The nanobody covers a patch of loops and a short stretch of helix on a plant protein, the inhibitor of trypsin and Hageman factor. The patch mixes hydrophobic side chains with acidic ones. Every structure here is computed, and the effect of each edit is inferred from the modelled interface, not measured.

Target: MASECEGKSSWPELVGVQGEVAAETIKRENPHITTVDIVLEGTSVTKDFYCTRVRVWVDENGIVISVPTIG

Starting nanobody: QVQLQESGGGLVQPGGSLRLSCAASGRILSIYLASWFRQAPGKEREFVAVADWRSDETFYADSVQGRFTVSRDDAKNTVYLQMNSLKPEDTAVYYCAIGVFPRGRRPRLYWGQGTQVTVSS

Numbering runs sequentially along each chain, with no antibody scheme. At the start, the binder's F47, V50 and F59 gather around the target's P12, its L33 and L109 meet the target's V15, and its R54 forms a salt bridge with the target's E41. Each variant is built on the incumbent, the best design so far, and compared with it.

Q: The binder's L33, in CDR1, rests on the target's V15, and R108, in CDR3, grazes the target's N61. Are L to M at position 33 and R to I at position 108 likely to gain or lose affinity?

A: They are predicted to lose affinity. M33 adds the target's I65 and S66, and I108 lies against its D59 and E60, while the binder's L109 leaves V15. A hydrophobic side chain may suit those acids poorly, but neither edit is tested alone.

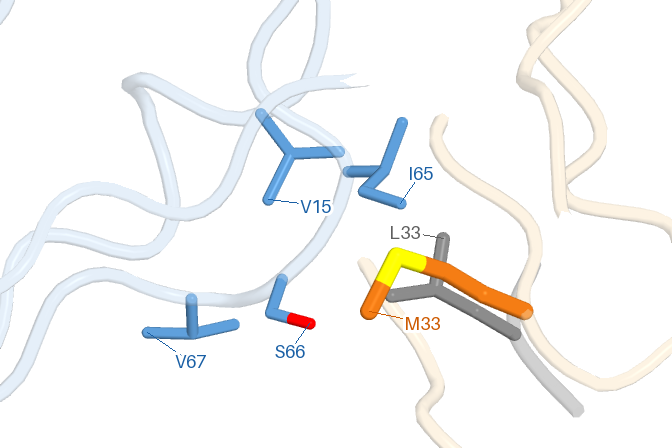
L to M at position 33 near the target's V15, I65 and S66, with the old side chain gray, the new one orange and target residues blue. The close-ups each come from a single predicted structure, whose polar contacts are dashed; the text goes by what most predictions agree on, which may be fewer bonds.

Q: F59, in CDR2, covers the target's P12 and V67. Should I worry about F to L at position 59?

A: Yes, binding is predicted to worsen. L59 keeps P12 but loses V67, even as the binder's R108 gains a salt bridge to the target's E60. Leucine is probably too small to span both hydrophobic residues.

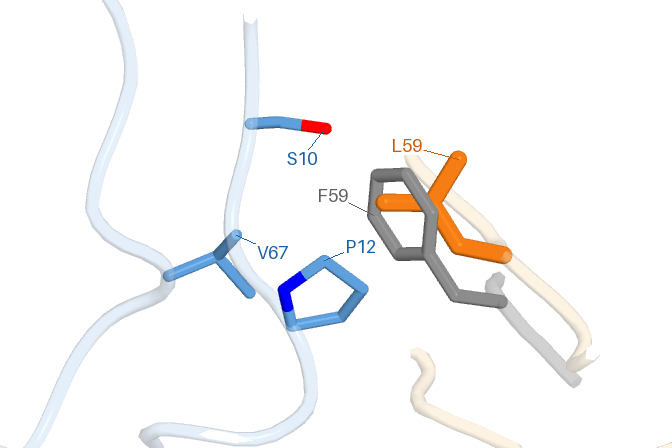
F to L at position 59 beside the target's P12 and V67.

Q: L109, in CDR3, sits against the target's V15 and I65. Could L to K at position 109 weaken the predicted interaction?

A: Yes, severely. The variant cannot be placed reliably on the target, so no new contacts can be read. A charge between two hydrophobic side chains would probably shed water with little in return.

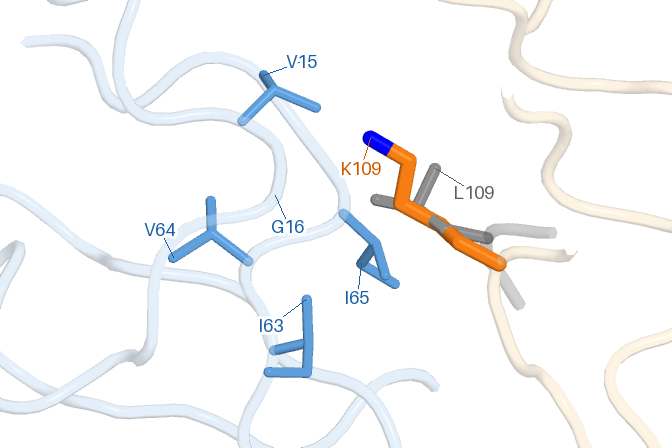
L to K at position 109 near the target's V15 and I65.

Q: E57, in CDR2, has no lasting contact with the target. Does E to R at position 57 give a firmer predicted hold than the incumbent's?

A: Yes, firmer, and the edit is carried forward. R57 hydrogen-bonds to the target's S10 and T69, and the binder's R108 pairs with the target's E60. Arginine's reach likely helps, as may removing a negative charge near an acidic target.

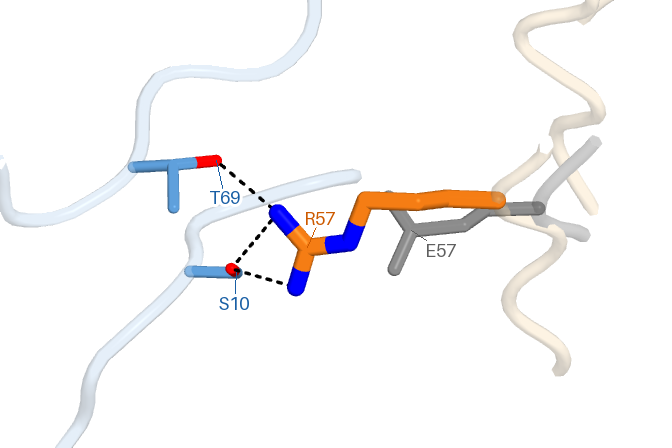
E to R at position 57 with the target's S10 and T69.

Q: The binder's F59 now touches the target's S10, P12 and V67, while G99, in CDR3, makes no steady contact. Which way is affinity likely to move with F to W at position 59 and G to A at position 99?

A: Predicted affinity rises, and both edits join the incumbent. W59 keeps P12 and V67 and hydrogen-bonds to S10, while A99 reaches the target's I65. The binder's W111 meets the target's G16, and the backbone of L109 bonds to the target's D59. In exchange, the binder's Y32 loses its bond to the I65 backbone, R57 its bond to S10, and L33 its close fit on V15. Fuller hydrophobic coverage is a plausible cause, though the credit cannot be divided.

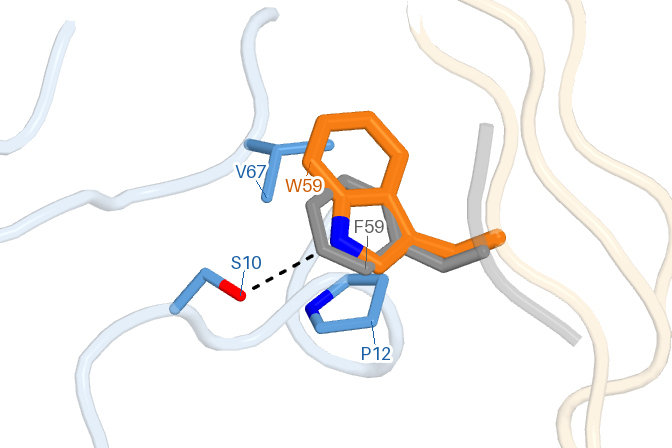
F to W at position 59 over the target's S10, P12 and V67.

Q: In CDR1, Y32 brushes the target's E41 and I65, and L33 skims its V15 and I65 through V67. The binder's L109 contacts V15, I65 and the target's D59. Is there cause for concern in Y to A at position 32, L to I at position 33 and L to M at position 109?

A: Yes, modelled binding worsens. A32 loses touch with the target, I33 settles on its S66, and M109 trades V15 for I63 while keeping I65 and the backbone bond to D59. These contacts do not single out a cause.

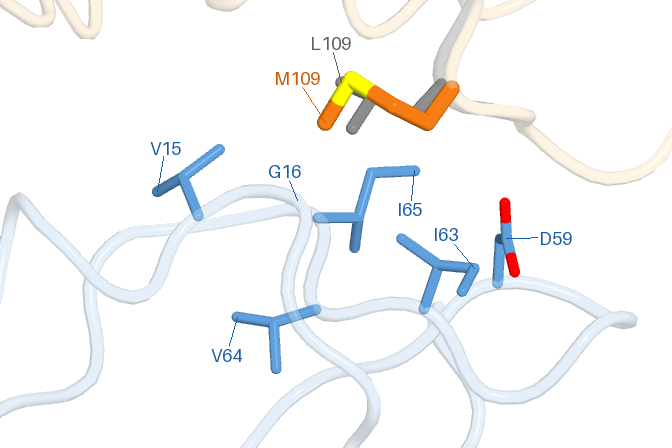
L to M at position 109 among the target's V15, D59, I63 and I65.

Q: The binder's A34, in CDR1, and P102, in CDR3, have no steady partners on the target, and L109 still meets V15, I65 and D59. Could A to V at position 34, P to I at position 102 and L to M at position 109 weaken the predicted interaction?

A: That is unlikely. They are predicted to strengthen it, and all three are kept. M109 again lies on the target's I63 and I65, and the binder's S35 and V50 now cover V15. V34 and I102 make no steady contact, so any effect of theirs is presumably indirect, perhaps through loop shape. M109 appears in both this gain and the preceding loss, so its own contribution is unresolved.

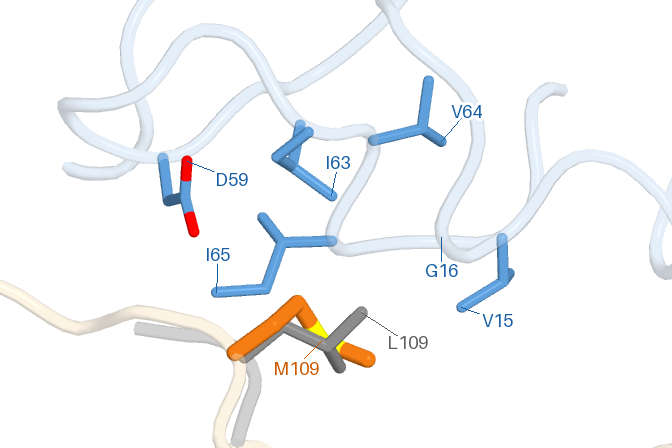
L to M at position 109 beside the target's D59, I63 and I65.

Q: P107, in CDR3, leans on the target's E41. With P to N at position 107, is the target predicted to be held more firmly?

A: No, about as firmly, so the incumbent stays. N107 adds a hydrogen bond to E41, but the binder's R54 loses one to the target's S66. The two may cancel.

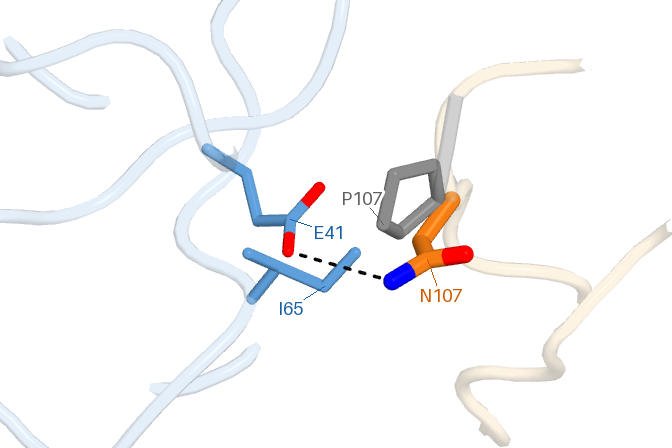
P to N at position 107 near the target's E41 and I65.

Q: The binder's Y32 grazes the target's E41 and I65, V50 in CDR2 contacts its P12, V15 and V67, and R106 in CDR3 has no steady partner. Assess the likely effect of Y to G at position 32, V to A at position 50 and R to N at position 106.

A: Predicted affinity falls sharply. G32 makes no steady contact, A50 only skims V67, and N106 just reaches the target's E60. The bonds from the binder's R54 to S66 and M109 to D59 also disappear. A hollow at position 50 is a likely contributor, though the edits are not separated.

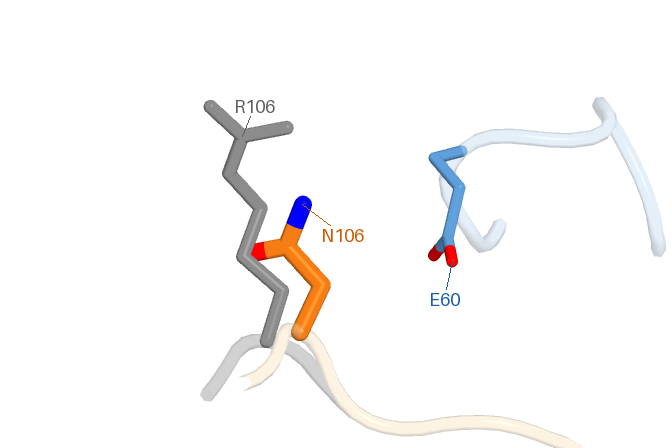
R to N at position 106 near the target's E60.

Q: S35, in CDR1, nestles against the target's V15. Might S to N at position 35 spoil predicted binding?

A: Yes, by a large margin. N35 keeps the contact and even hydrogen-bonds to the V15 backbone, while the binder's R108 slips off the target's D59. The larger polar group may crowd a tight spot, and an added hydrogen bond need not repay that cost.

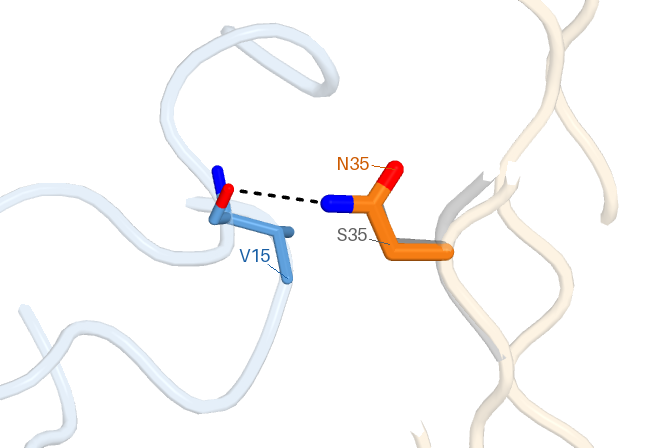
S to N at position 35 against the target's V15.

Q: The binder's Y32 lightly touches the target's E41 and I65. Could Y to F at position 32 weaken the predicted interaction?

A: Probably not. Computed binding stays similar, and the incumbent remains. F32 grazes only I65, suggesting that the hydroxyl matters little in this design.

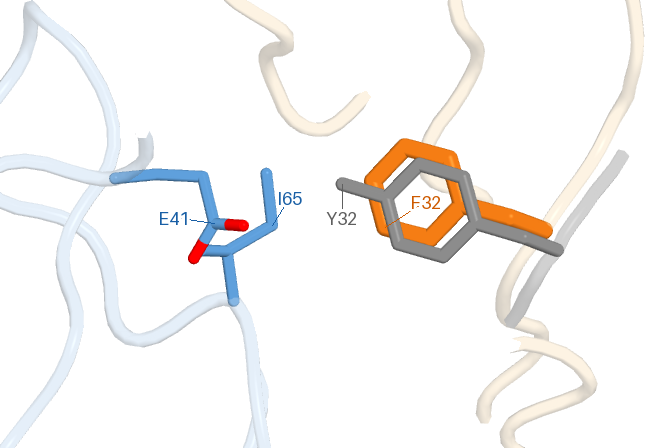
Y to F at position 32 near the target's E41 and I65.

Q: The binder's V50 and W59 share the target's P12 and V67, with V50 also on V15 and W59 on S10. M109 meets the target's D59, I63 and I65. Do V to Y at position 50, W to I at position 59 and M to D at position 109 tighten the predicted hold?

A: No, it is predicted to be far weaker, with no trustworthy arrangement of the complex. Aspartate would put a negative charge beside two isoleucines and another acid, but crowding at position 50 or losing the ring at position 59 could also be responsible.

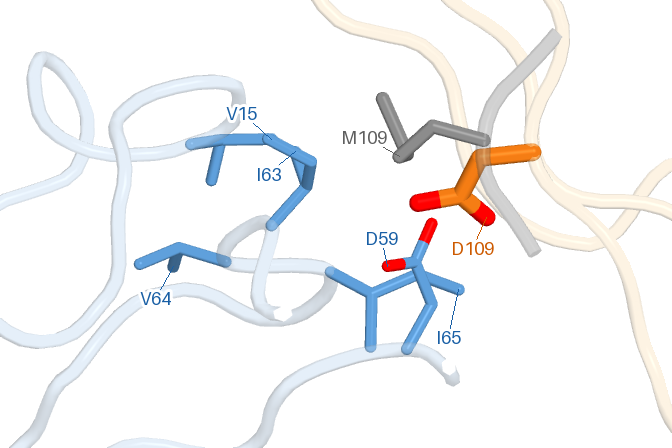
M to D at position 109, laid onto the incumbent's pose, near the target's D59, I63 and I65.

Q: The binder's P107 rests on the target's E41. Is P to E at position 107 likely to gain or lose affinity?

A: It is predicted to lose affinity. E107 still touches E41, bringing two negative charges together. Repulsion is the likely reason, since neutral asparagine is tolerated here.

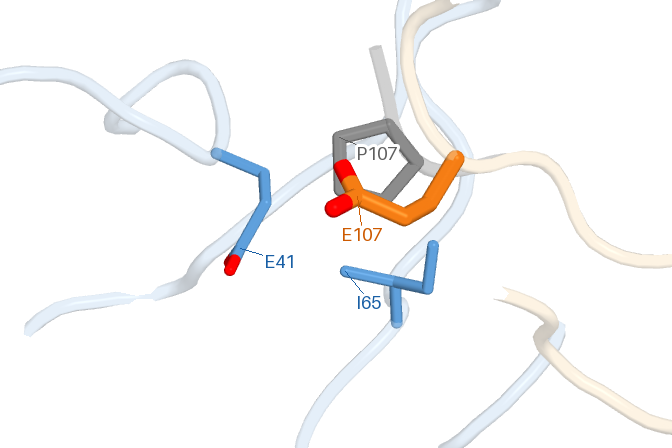
P to E at position 107 near the target's E41 and I65.

Q: The binder's L33 skims the target's V15, I65 and S66, and V50 contacts P12, V15 and V67. R54, in CDR2, pairs with E41 and bonds to S66. Should I be wary of L to T at position 33, V to Y at position 50 and R to K at position 54?

A: Yes, predicted binding is much worse. T33 only brushes I65, Y50 trades P12 for S66, and K54 loses both the salt bridge and the hydrogen bond. The binder's S35 leaves V15 and M109 leaves I63, although F37 and W59 gain contacts. Tyrosine's bulk and the lost arginine bonds are both plausible causes.

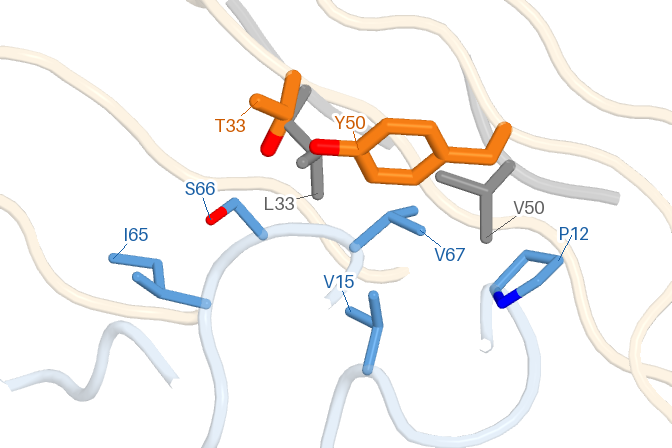
V to Y at position 50 and L to T at position 33 near the target's P12, V15, I65, S66 and V67.

Q: The binder's P107 touches the target's E41, while R108 lies on its D59 and forms a salt bridge with E60. Could P to V at position 107 and R to W at position 108 weaken the predicted interaction?

A: Yes, they likely do. V107 keeps E41, but W108 merely rests on E60, and the binder's R54 loses its bond to S66. The missing charge pair may explain the decline, though neither edit is isolated.

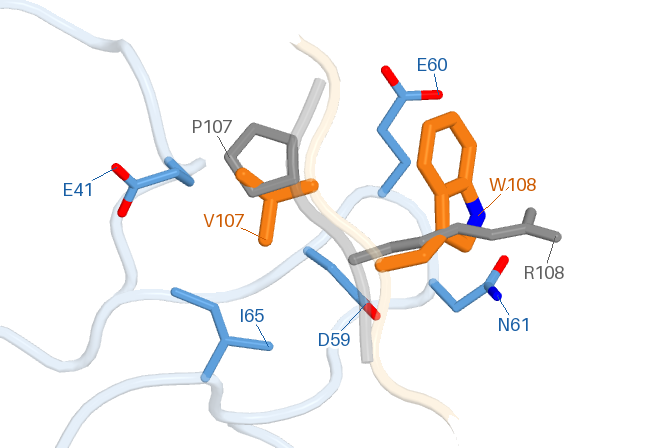
P to V at position 107 and R to W at position 108 near the target's E41, D59 and E60.

Q: The binder's L33 skims the target's V15, I65 and S66, W59 engages S10, P12 and V67, and A99 touches I65. Do L to Q at position 33, W to Y at position 59 and A to K at position 99 give a firmer predicted hold?

A: No, a much weaker one, and the model finds no dependable placement. A long, charged lysine where a methyl group meets I65 is a natural suspect, but the other edits may contribute.

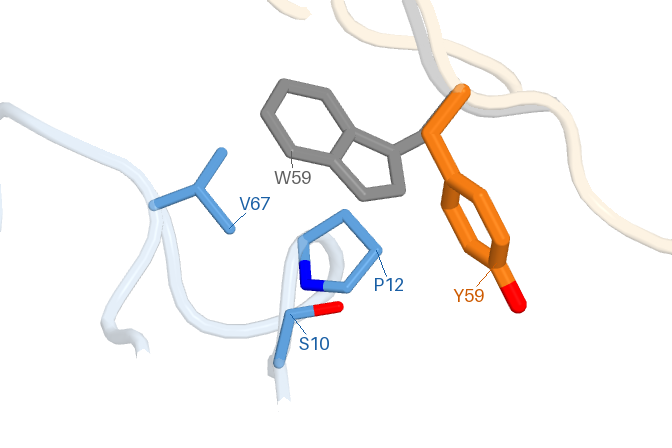
W to Y at position 59, laid onto the incumbent's pose, with the target's S10, P12 and V67.

Q: The binder's R108 contacts the target's D59 and pairs with E60. Is R to K at position 108 likely to gain or lose affinity?

A: Likely neither. Predicted affinity holds, and the incumbent stays. K108 preserves both contacts, suggesting that either positive side chain serves.

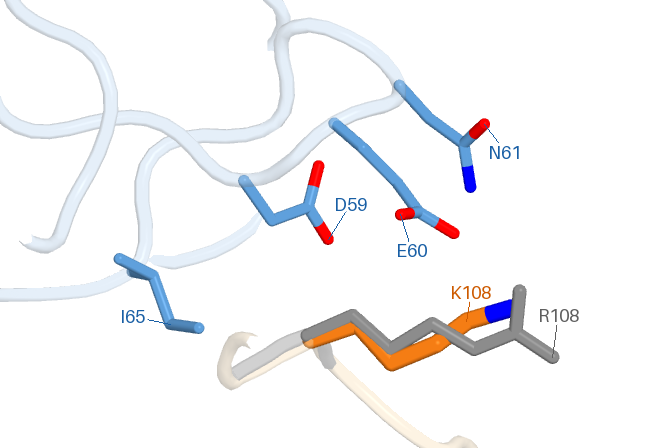
R to K at position 108 beside the target's D59 and E60.

The best design overall is predicted to bind far better than the start, with a confidently modelled interface. It carries A to V at position 34, E to R at position 57, F to W at position 59, G to A at position 99, P to I at position 102 and L to M at position 109.

Final nanobody: QVQLQESGGGLVQPGGSLRLSCAASGRILSIYLVSWFRQAPGKEREFVAVADWRSDRTWYADSVQGRFTVSRDDAKNTVYLQMNSLKPEDTAVYYCAIAVFIRGRRPRMYWGQGTQVTVSS

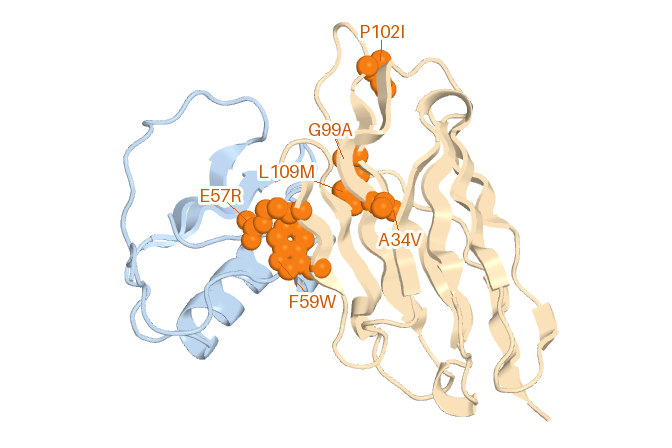
The final complex, with the target pale blue, the binder pale orange and side chains that differ from the start as orange spheres.

The predictions favor a binder that covers this target's hydrophobic center closely. The binder's F47, V50 and a large aromatic at position 59 enclose the target's P12, with the latter two also reaching V67. Small side chains at positions 35 and 99 fit against V15 and I65, leucine or methionine at position 109 covers I65, and W111 meets G16. At the acidic rim, the predictions favor R54 facing E41, a positive charge at position 108 facing E60, and arginine over glutamate at position 57.

They disfavor charge at position 109, an acid at position 107, asparagine at position 35 and leucine at position 59. Resizing V50, putting lysine at position 54 or 99, and removing the charge at position 108 also look risky, though those edits appear only alongside others.